# Minibinder design against a Streptomyces NUDIX hydrolase

Target, a NUDIX hydrolase from Streptomyces: MQPRPIRRQEAVEVYRNAYGSLYDDAVVSPGGKPGRYLRWKWSNPGVVIVPRWADTVALVPSFRYPIGDLSWEFPRGGWEPDESVEQAAARELKEETGLTATATRRLGVLYADTGLIESPIEVVEAQVENPASGERSPEAMESVAEPAWFGSAELCAAFADQRVRCAITIAAAALARPR

Starting minibinder: RRRRTIEADREEIGHDPATNTRTVEYKIIHRDERGRVERIKIYVFKYQRNNGRQRLVDMTFEEYLYSYDDQ

This is the structural model for those sequences.
Amino acid sequence: MQPRPIRRQEAVEVYRNAYGSLYDDAVVSPGGKPGRYLRWKWSNPGVVIVPRWADTVALVPSFRYPIGDLSWEFPRGGWEPDESVEQAAARELKEETGLTATATRRLGVLYADTGLIESPIEVVEAQVENPASGERSPEAMESVAEPAWFGSAELCAAFADQRVRCAITIAAAALARPR
Amino acid sequence: RRRRTIEADREEIGHDPATNTRTVEYKIIHRDERGRVERIKIYVFKYQRNNGRQRLVDMTFEEYLYSYDDQ
């Protein structure tokens, strides 16, 4: 037996800002019980970039306001509808890390929280020929510091000992592995 | 009017030219709605350049928690 859908009766936007919209939808369970379901939708699609040089990848230490803490993560941001995913990935990489992509490859799509967030995140691997970080120009609300490179064993250890706790980063690393 | 605040500060606190290692401190201070320190997080990173890449070769973390019983 397949899971039966929860049916939307009415989409109800309850909040909006520059970054997205929050909905509190009227829904009906498969058994006919009415209810409410919270759903967030970003204004722009998201991209997460896996910067690669040889057998290493680069992470940035980012200050994440919602958790009030530093988080080592792959660079990520939004993109405009007029940009390709590859263009957005290269731009965000340069802005946050100072690294220049020489080639890009789309690896797939992630959902950050399937119980709340409707919007997907594109995963793009970016080849980097010069691993030295150039000048960075993050946006005002992007609080990031200089990147560092991790080999495969170092990254796995960082996941296991909780030095990297960003779910999007861990999932993107899984997509970037050959297997 | 009074709000919880978070302050962050980053400082290079050392450089060892013999090992080409920079030491960087990142400090995060949380204050309660009365301005009192509630939490301090201190990260110390060591970065080493090797074979054209910068690597994070050490990271330490300390956290200090404060609580207040008065009204």
């Amino acid at each position: 037996m397949q899971p039966r859908p929860i049916r939307r009766q009415e989409a109800v936007e309850v909040y909006r800002n520059a970054y997205g919209s929050l909905y509190d939808d009227a829904v009906v369970s498969p058994g006919g019980k009415p209810g409410r379901y919270l759903r967030w939708k970003w204004s722009n699609p998201g991209v997460v970039i896996v910067p690669r040089w040889a057998d290493t990848v680069a992470l940035v230490p980012s200050f994440r306001y919602p958790i009030g803490d530093l988080s080592w993560e792959f660079p990520r941001g939004g993109w405009e509808p007029d940009e390709s995913v590859e263009q957005a990935a290269a731009r965000e990489l340069k802005e946050e890390t100072g690294l220049t992509a020489t080639a890009t490859r789309r690896l797939g799509v992630l959902y950050a929280d399937t119980g709340l967030i409707e919007s997907p995140i594109e995963v793009v691997e970016a080849q980097v020929e010069n691993p030295a970080s150039g000048e960075r120009s993050p946006e005002a609300m992007e609080s990031v510091a200089e990147p560092a490179w991790f080999g495969s064993a170092e990254l796995c250890a960082a996941f296991a000992d909780q030095r990297v706790r960003c779910a999007i980063t861990i999932a993107a690393a899984a997509l970037a592995r050959p297997r | 009017r009074r709000r919880r605040t978070i302050e962050a500060d980053r400082e290079e606190i050392g450089h060892d030219p013999a090992t080409n290692t920079r030491t960087v401190e990142y400090k995060i201070i949380h204050r309660d709605e009365r301005g009192r320190v509630e939490r301090i997080k201190i990260y110390v990173f060591k970065y080493q350049r090797n074979n054209g890449r910068q690597r994070l070769v050490d990271m330490t973390f300390e956290e200090y928690l404060y609580s207040y019983d008065d009204q």

All structures and effects on binding described here came from computation, not from experiment.

## Binder strand 4, from target P147 to R163

Step 1 made the binder mutation R55N, which was predicted to be harmless. The arginine had formed a salt bridge with target E154, whereas the shorter, neutral asparagine only grazed target A148 and W149. Elsewhere, binder K41 came close to the like charge of target R165. The salt bridge appeared dispensable in this design, but the mutation brought no gain and was not kept.

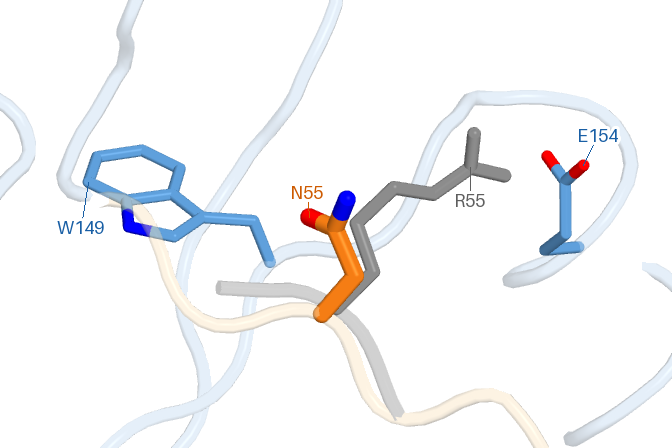
Binder mutation R55N near target W149 and E154, with the old side chain in gray, the new one in orange and the target's residues in blue. These views use one predicted model apiece and draw its polar contacts as dashes; the description keeps to bonds found in a majority of the models.

Step 2 tried Q54M, and the prediction was that it would be harmful. Binder Q54 had made a hydrogen bond to the backbone of target P147 and had paired its own backbone with that of target W149. With methionine there, the binder could not be placed reliably. Methionine lacks glutamine's side-chain amide, but without a dependable structure the cause remained open. The starting design stayed in place.

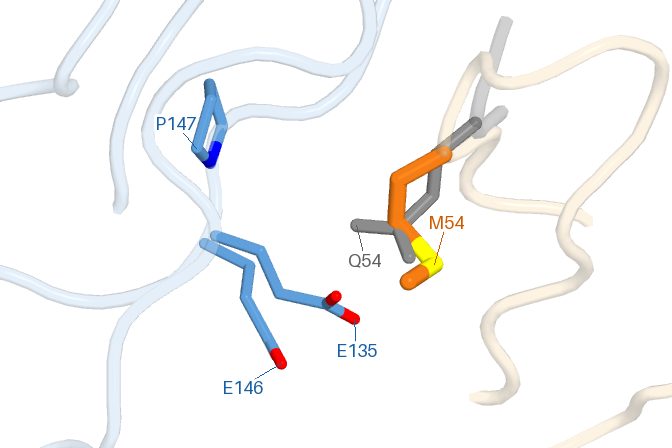
Binder mutation Q54M, shown with target E135, E146 and P147.

Step 3 combined Q54N with M59W, a pair predicted to be helpful. Binder N54, an amide one carbon shorter than glutamine, preserved the hydrogen bonds to target P147 and W149. Binder M59 had rested against target R163; tryptophan kept that contact, added a backbone hydrogen bond to R163 and also reached target W72. The broad indole ring may have covered this surface better, although the gain could not be assigned to either mutation alone. Both were carried forward in the best design so far.

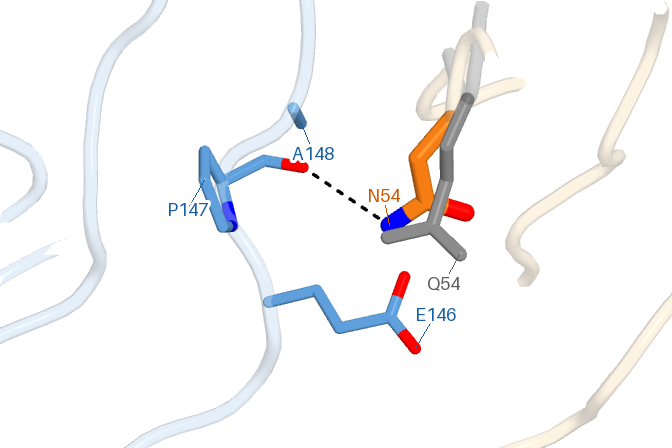
Binder mutation Q54N beside target E146, P147 and A148.

In step 4, W59A was predicted to be harmful. Alanine removed the ring that had lain against target W72 and R163, and no trustworthy model of the complex emerged. This suggested that a large side chain at binder position 59 helped anchor the strand, and the tryptophan was retained.

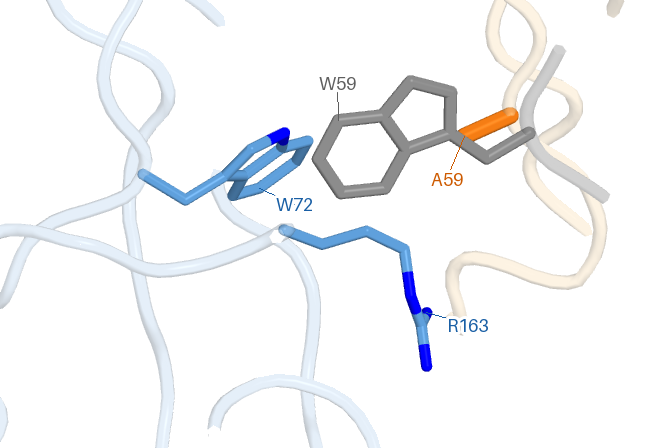
Binder mutation W59A next to target W72 and R163.

## Around the target's E146 loop

Step 5 introduced N54I, with a predicted effect that was neutral. Isoleucine gave up the hydrogen bond to the backbone of target P147 and leaned on target E146 instead, while the backbone pairing with target W149 survived. Binder R22 lost its salt bridge to E146. A polar side chain was evidently not essential at binder position 54, so loss of the amide alone was unlikely to explain the earlier methionine result. Asparagine stayed.

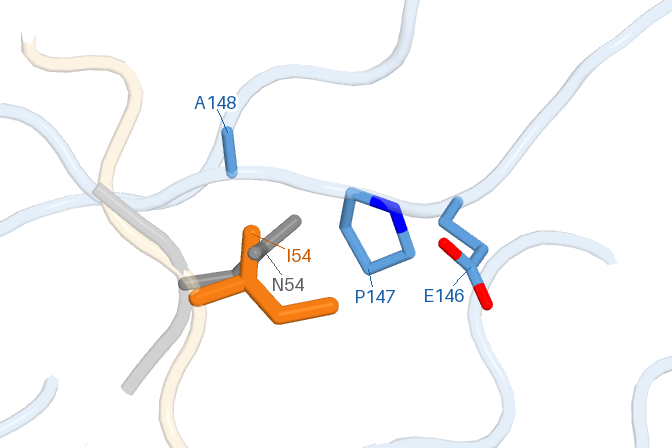
Binder mutation N54I alongside target E146, P147 and A148.

The charge reversal R10E, in step 6, was predicted to be harmless. Binder R10 had formed a salt bridge with target E146 in the starting design, but in the best design so far it merely brushed target V144 and A145. Glutamate made no lasting contact with the target. Binder N54 settled against E146, and binder R22 lost its salt bridge to that residue. Position 10 seemed too peripheral for its charge to matter much, and the mutation was not adopted.

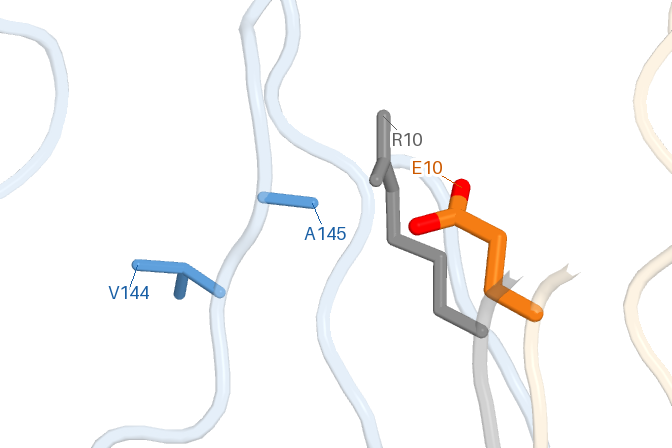
Binder mutation R10E, with target V144 and A145.

## The target surface at D69, L70, W72 and F150

Step 7 paired K41R with L56A, and together they were predicted to be harmful. Like the lysine before it, binder R41 lay against target D69 and formed a salt bridge with it, but it also approached the positive charge of target R165. Binder L56 had touched target W72 and F150; alanine kept F150 and made a backbone hydrogen bond with target W149, but no longer reached W72.

Binder W59 lost its contact with W72 as well. New contacts from binder I28 to target L70 and from binder N54 to target A148 did not compensate, nor did a salt bridge from binder D58 to target R163. Poorer burial of W72 and charge repulsion were both plausible causes, and this step could not separate them. Neither mutation was kept.

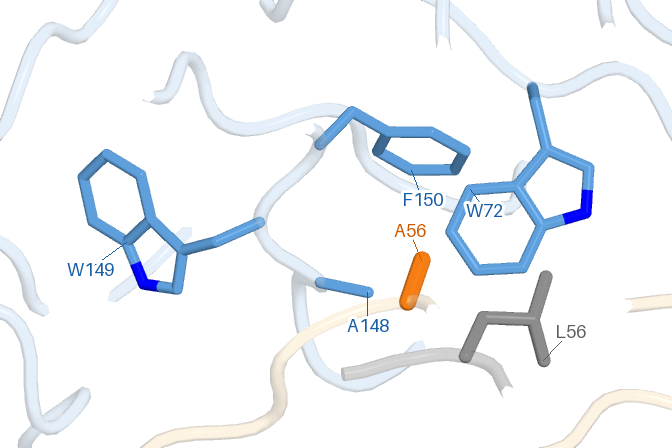
Binder mutation L56A among target W72, A148, W149 and F150.

For F45L, in step 8, a harmful effect was predicted. The phenylalanine, on binder strand 3, had sat against target L70 and W72. Leucine is also hydrophobic, though smaller and not flat, yet the binder's position became uncertain, leaving no dependable contacts to explain the loss. F45 remained.

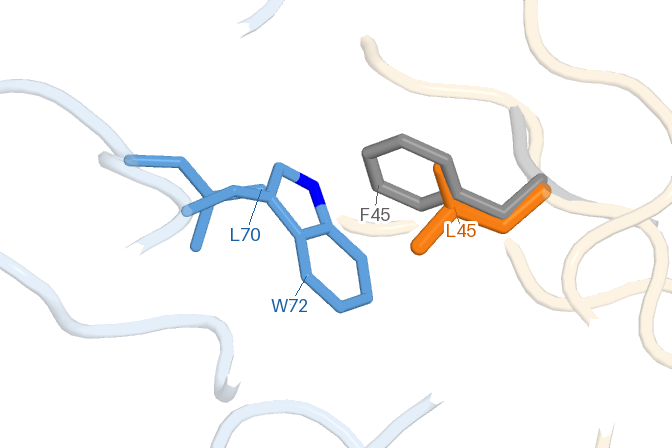
Binder mutation F45L, shown with target L70 and W72.

Step 9 tested L56K, which was predicted to be harmful. Where leucine had nestled against target W72 and F150, lysine found no stable partner, and the binder took up a different position on the target. A charged group is costly to bury, which probably made it a poor substitute for leucine on this aromatic patch. The mutation was discarded.

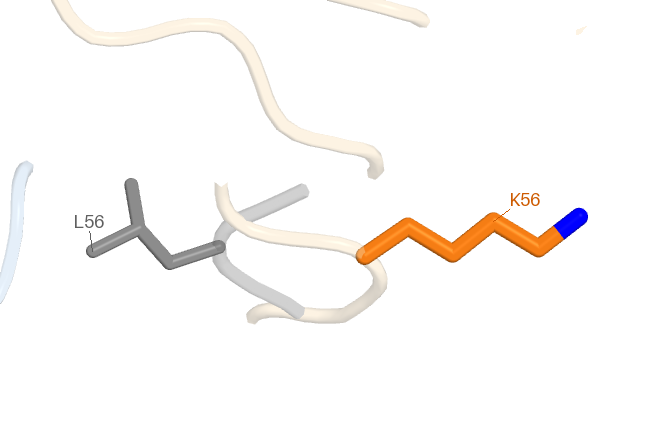
Binder mutation L56K, with the old binder laid onto the new pose.

In step 10, F45E came out as harmless in the prediction. Glutamate only skimmed target L70 and W72, the residues that phenylalanine had covered. Binder I28 shifted from target F63 to L70, and binder K41 drew near the like charge of target R165. The contacts did not explain why glutamate was tolerated when leucine was not, and the two results argued against a simple need for hydrophobicity at binder position 45. Phenylalanine was retained.

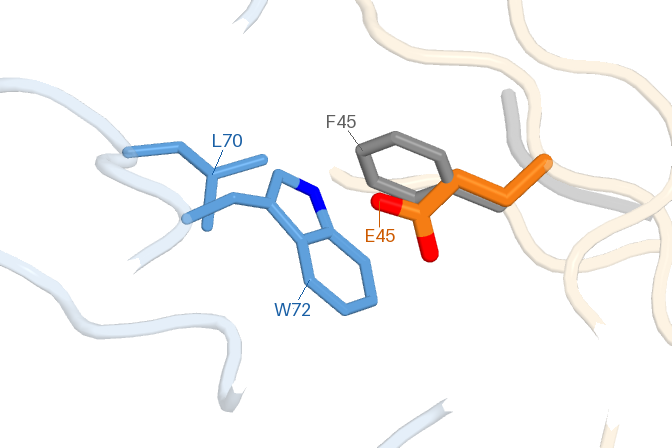
Binder mutation F45E beside target L70 and W72.

## Binder positions 53 and 54, beside target W149

Step 11 made R53L, and the change was predicted to be helpful. Binder R53 had lain against target W53 and W149. Leucine held on to both tryptophans and added target P131. Nearby, binder R55 came to rest on W149 and formed a hydrogen bond to its backbone. A patch of tryptophan and proline rings is largely nonpolar, so it likely suited a compact hydrophobic side chain better than a long, charged one. L53 became part of the best design so far.

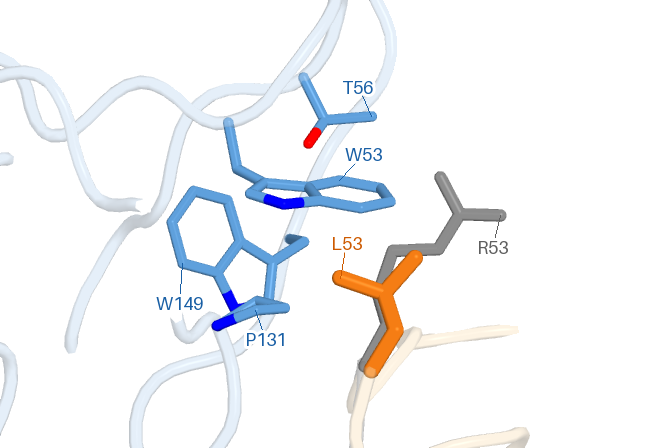
Binder mutation R53L with target W53, T56, P131 and W149.

N54W, in step 12, was predicted to be very harmful. In the best design so far, binder N54 had made hydrogen bonds to target E146 and the backbone of P147, along with its backbone pairing to target W149. Tryptophan made only glancing contact with these residues. The salt bridges from binder R22 and R49 to E146 disappeared, as did the packing of binder H30 against target G68.

The ring was probably too bulky to let the binder's strand lie close to the target's. Glutamine, asparagine and isoleucine had all preserved the backbone pairing, which may have mattered more than side-chain polarity. N54 was kept.

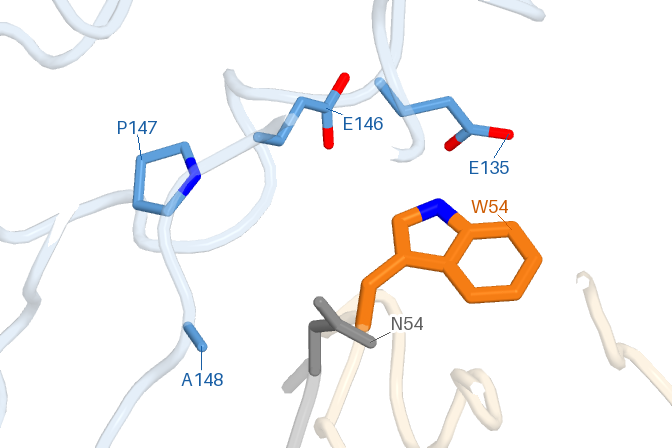
Binder mutation N54W near target E135, E146, P147 and A148.

Step 13 brought Y43G and L53E together, with a strongly harmful predicted effect. Binder Y43 had made a hydrogen bond to target D69 and rested on target L70, while binder L53 had covered target W53, P131 and W149. The double mutant gave no reliable binding arrangement. Glycine removed the tyrosine side chain and tends to destabilize strands, and glutamate put a charge where leucine had met a nonpolar patch. Either or both could have been responsible, and neither was carried forward.

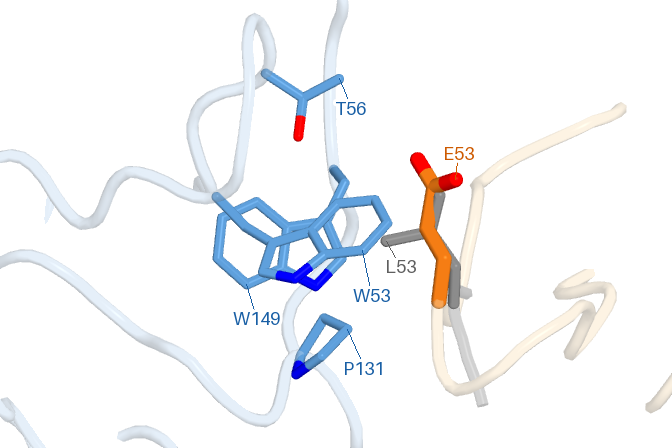
Binder mutation L53E, shown with target W53, T56, P131 and W149.

## Binder strand 2, facing target G68 and L70

Step 14 tried Y26F, which was predicted to make no real difference. Both rings lay against target L70, and no other contact changed. The tyrosine's hydroxyl group therefore seemed to contribute little at the interface. With nothing gained, Y26 stayed in the binder.

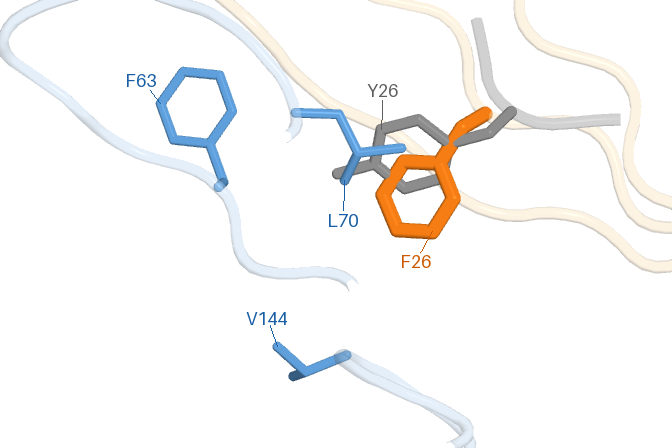
Binder mutation Y26F with target F63, L70 and V144.

In step 15, H30F was predicted to be helpful. Histidine had pressed against target G68 and made a hydrogen bond to its backbone. Phenylalanine kept the packing without the hydrogen bond, and binder Y43 gained a packing contact with target D69. Because glycine leaves the backbone exposed, a flat nonpolar ring may have covered it well, at a lower cost in shed water than histidine. The mutation was carried forward.

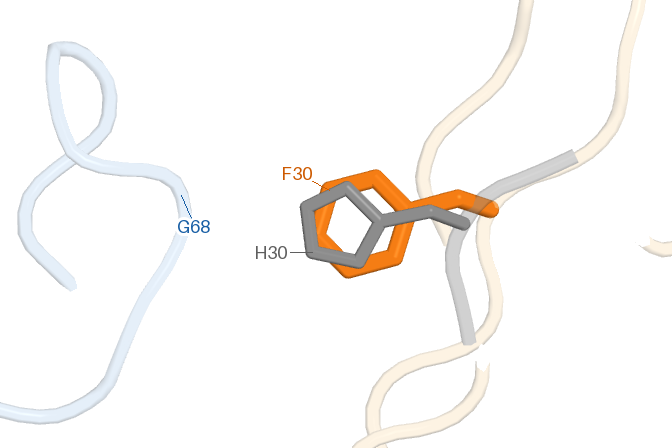
Binder mutation H30F next to target G68.

## Binder strand 4, along target W72, F150 and E154

Step 16 exchanged one isomer for another with L56I, and the prediction marked it as helpful. Isoleucine maintained leucine's contacts with target W72 and F150 and also reached target A148. Binder R10 lost a salt bridge to target E146 that had reappeared in the preceding design. Isoleucine branches closer to the backbone and favors strands, so it may have both filled the site better and steadied binder strand 4. I56 joined the best design so far.

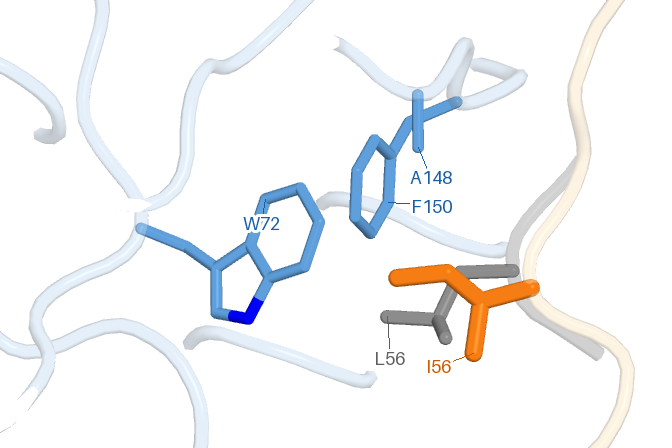
Binder mutation L56I among target W72, A148 and F150.

Step 17 made R55I, which was predicted to be highly harmful. Binder R55 had lain along target W149, made a hydrogen bond to its backbone and formed a salt bridge with target E154. With isoleucine, the complex could not be modelled with confidence. Since asparagine had been tolerated in step 1, the missing salt bridge was probably not the whole explanation. The position may have needed a polar side chain, or arginine may have grown more important once it engaged W149 after R53L. R55 was retained.

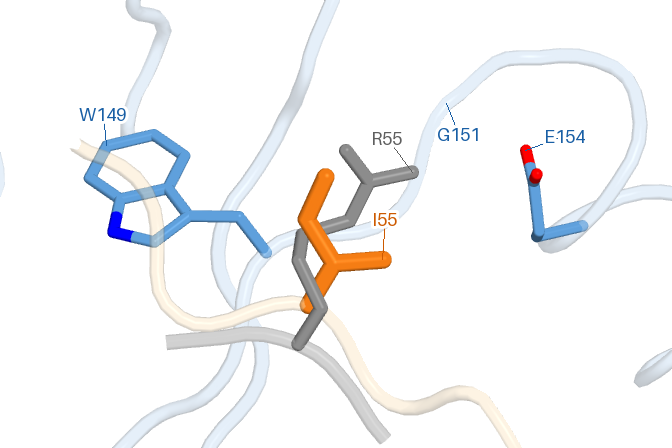
Binder mutation R55I near target W149, G151 and E154.

In step 18, I56L and W59M restored two starting residues, a combination predicted to be very harmful. Binder L56 still touched target W72 and F150 but not A148. Binder M59 kept its packing against target R163, but lost the backbone hydrogen bond to it and the contact with W72. Binder Y47 picked up A148, and binder R10 gained a salt bridge to target E146 while binder R49 lost its own.

I56L alone would simply have undone step 16. The loss here was larger than that gain, which suggested that W59 also contributed more than methionine could. Neither reversion was kept.

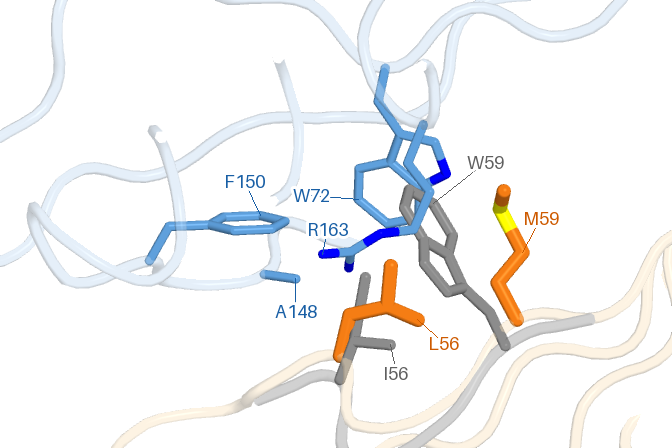
Binder mutations I56L and W59M with target W72, A148, F150 and R163.

## The whole interface

The best design overall came from step 16 and carried H30F, R53L, Q54N, L56I and M59W. It was predicted to be a far better binder than the starting design, and its interface was modelled with confidence.

Final minibinder: RRRRTIEADREEIGHDPATNTRTVEYKIIFRDERGRVERIKIYVFKYQRNNGLNRIVDWTFEEYLYSYDDQ

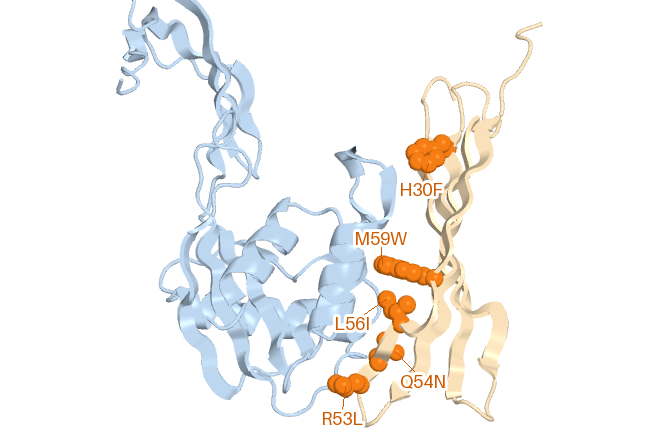
The whole final complex, with the target in pale blue, the binder in pale orange and the side chains that differ from the start as orange spheres.

The predictions favored a binder whose strand 4 paired with the backbone of target W149 and covered the neighboring aromatic residues with hydrophobic side chains. On the binder, that meant leucine at position 53 against target W53, P131 and W149, isoleucine at 56 against target W72, A148 and F150, and tryptophan at 59 across target W72 and R163. Between them, binder position 54 suited a modest side chain that preserved the backbone pairing, such as asparagine or isoleucine. Position 55 suited a polar one, with arginine reaching target W149 and E154.

Across target G68 to L70, the predictions favored phenylalanine at binder position 30 and accepted tyrosine or phenylalanine at 26. Binder K41 and Y43 engaged target D69, though neither was tested alone. Binder F45 bridged target L70 and W72, but its substitutions gave no simple rule. The salt bridges from binder R10 and R22 to target E146 appeared individually expendable.

In the binder, the predictions disfavored methionine or tryptophan at 54, isoleucine at 55, lysine at 56, alanine at 59 and leucine at 45. They also disfavored K41R with L56A, Y43G with L53E, and I56L with W59M, each tested as a pair.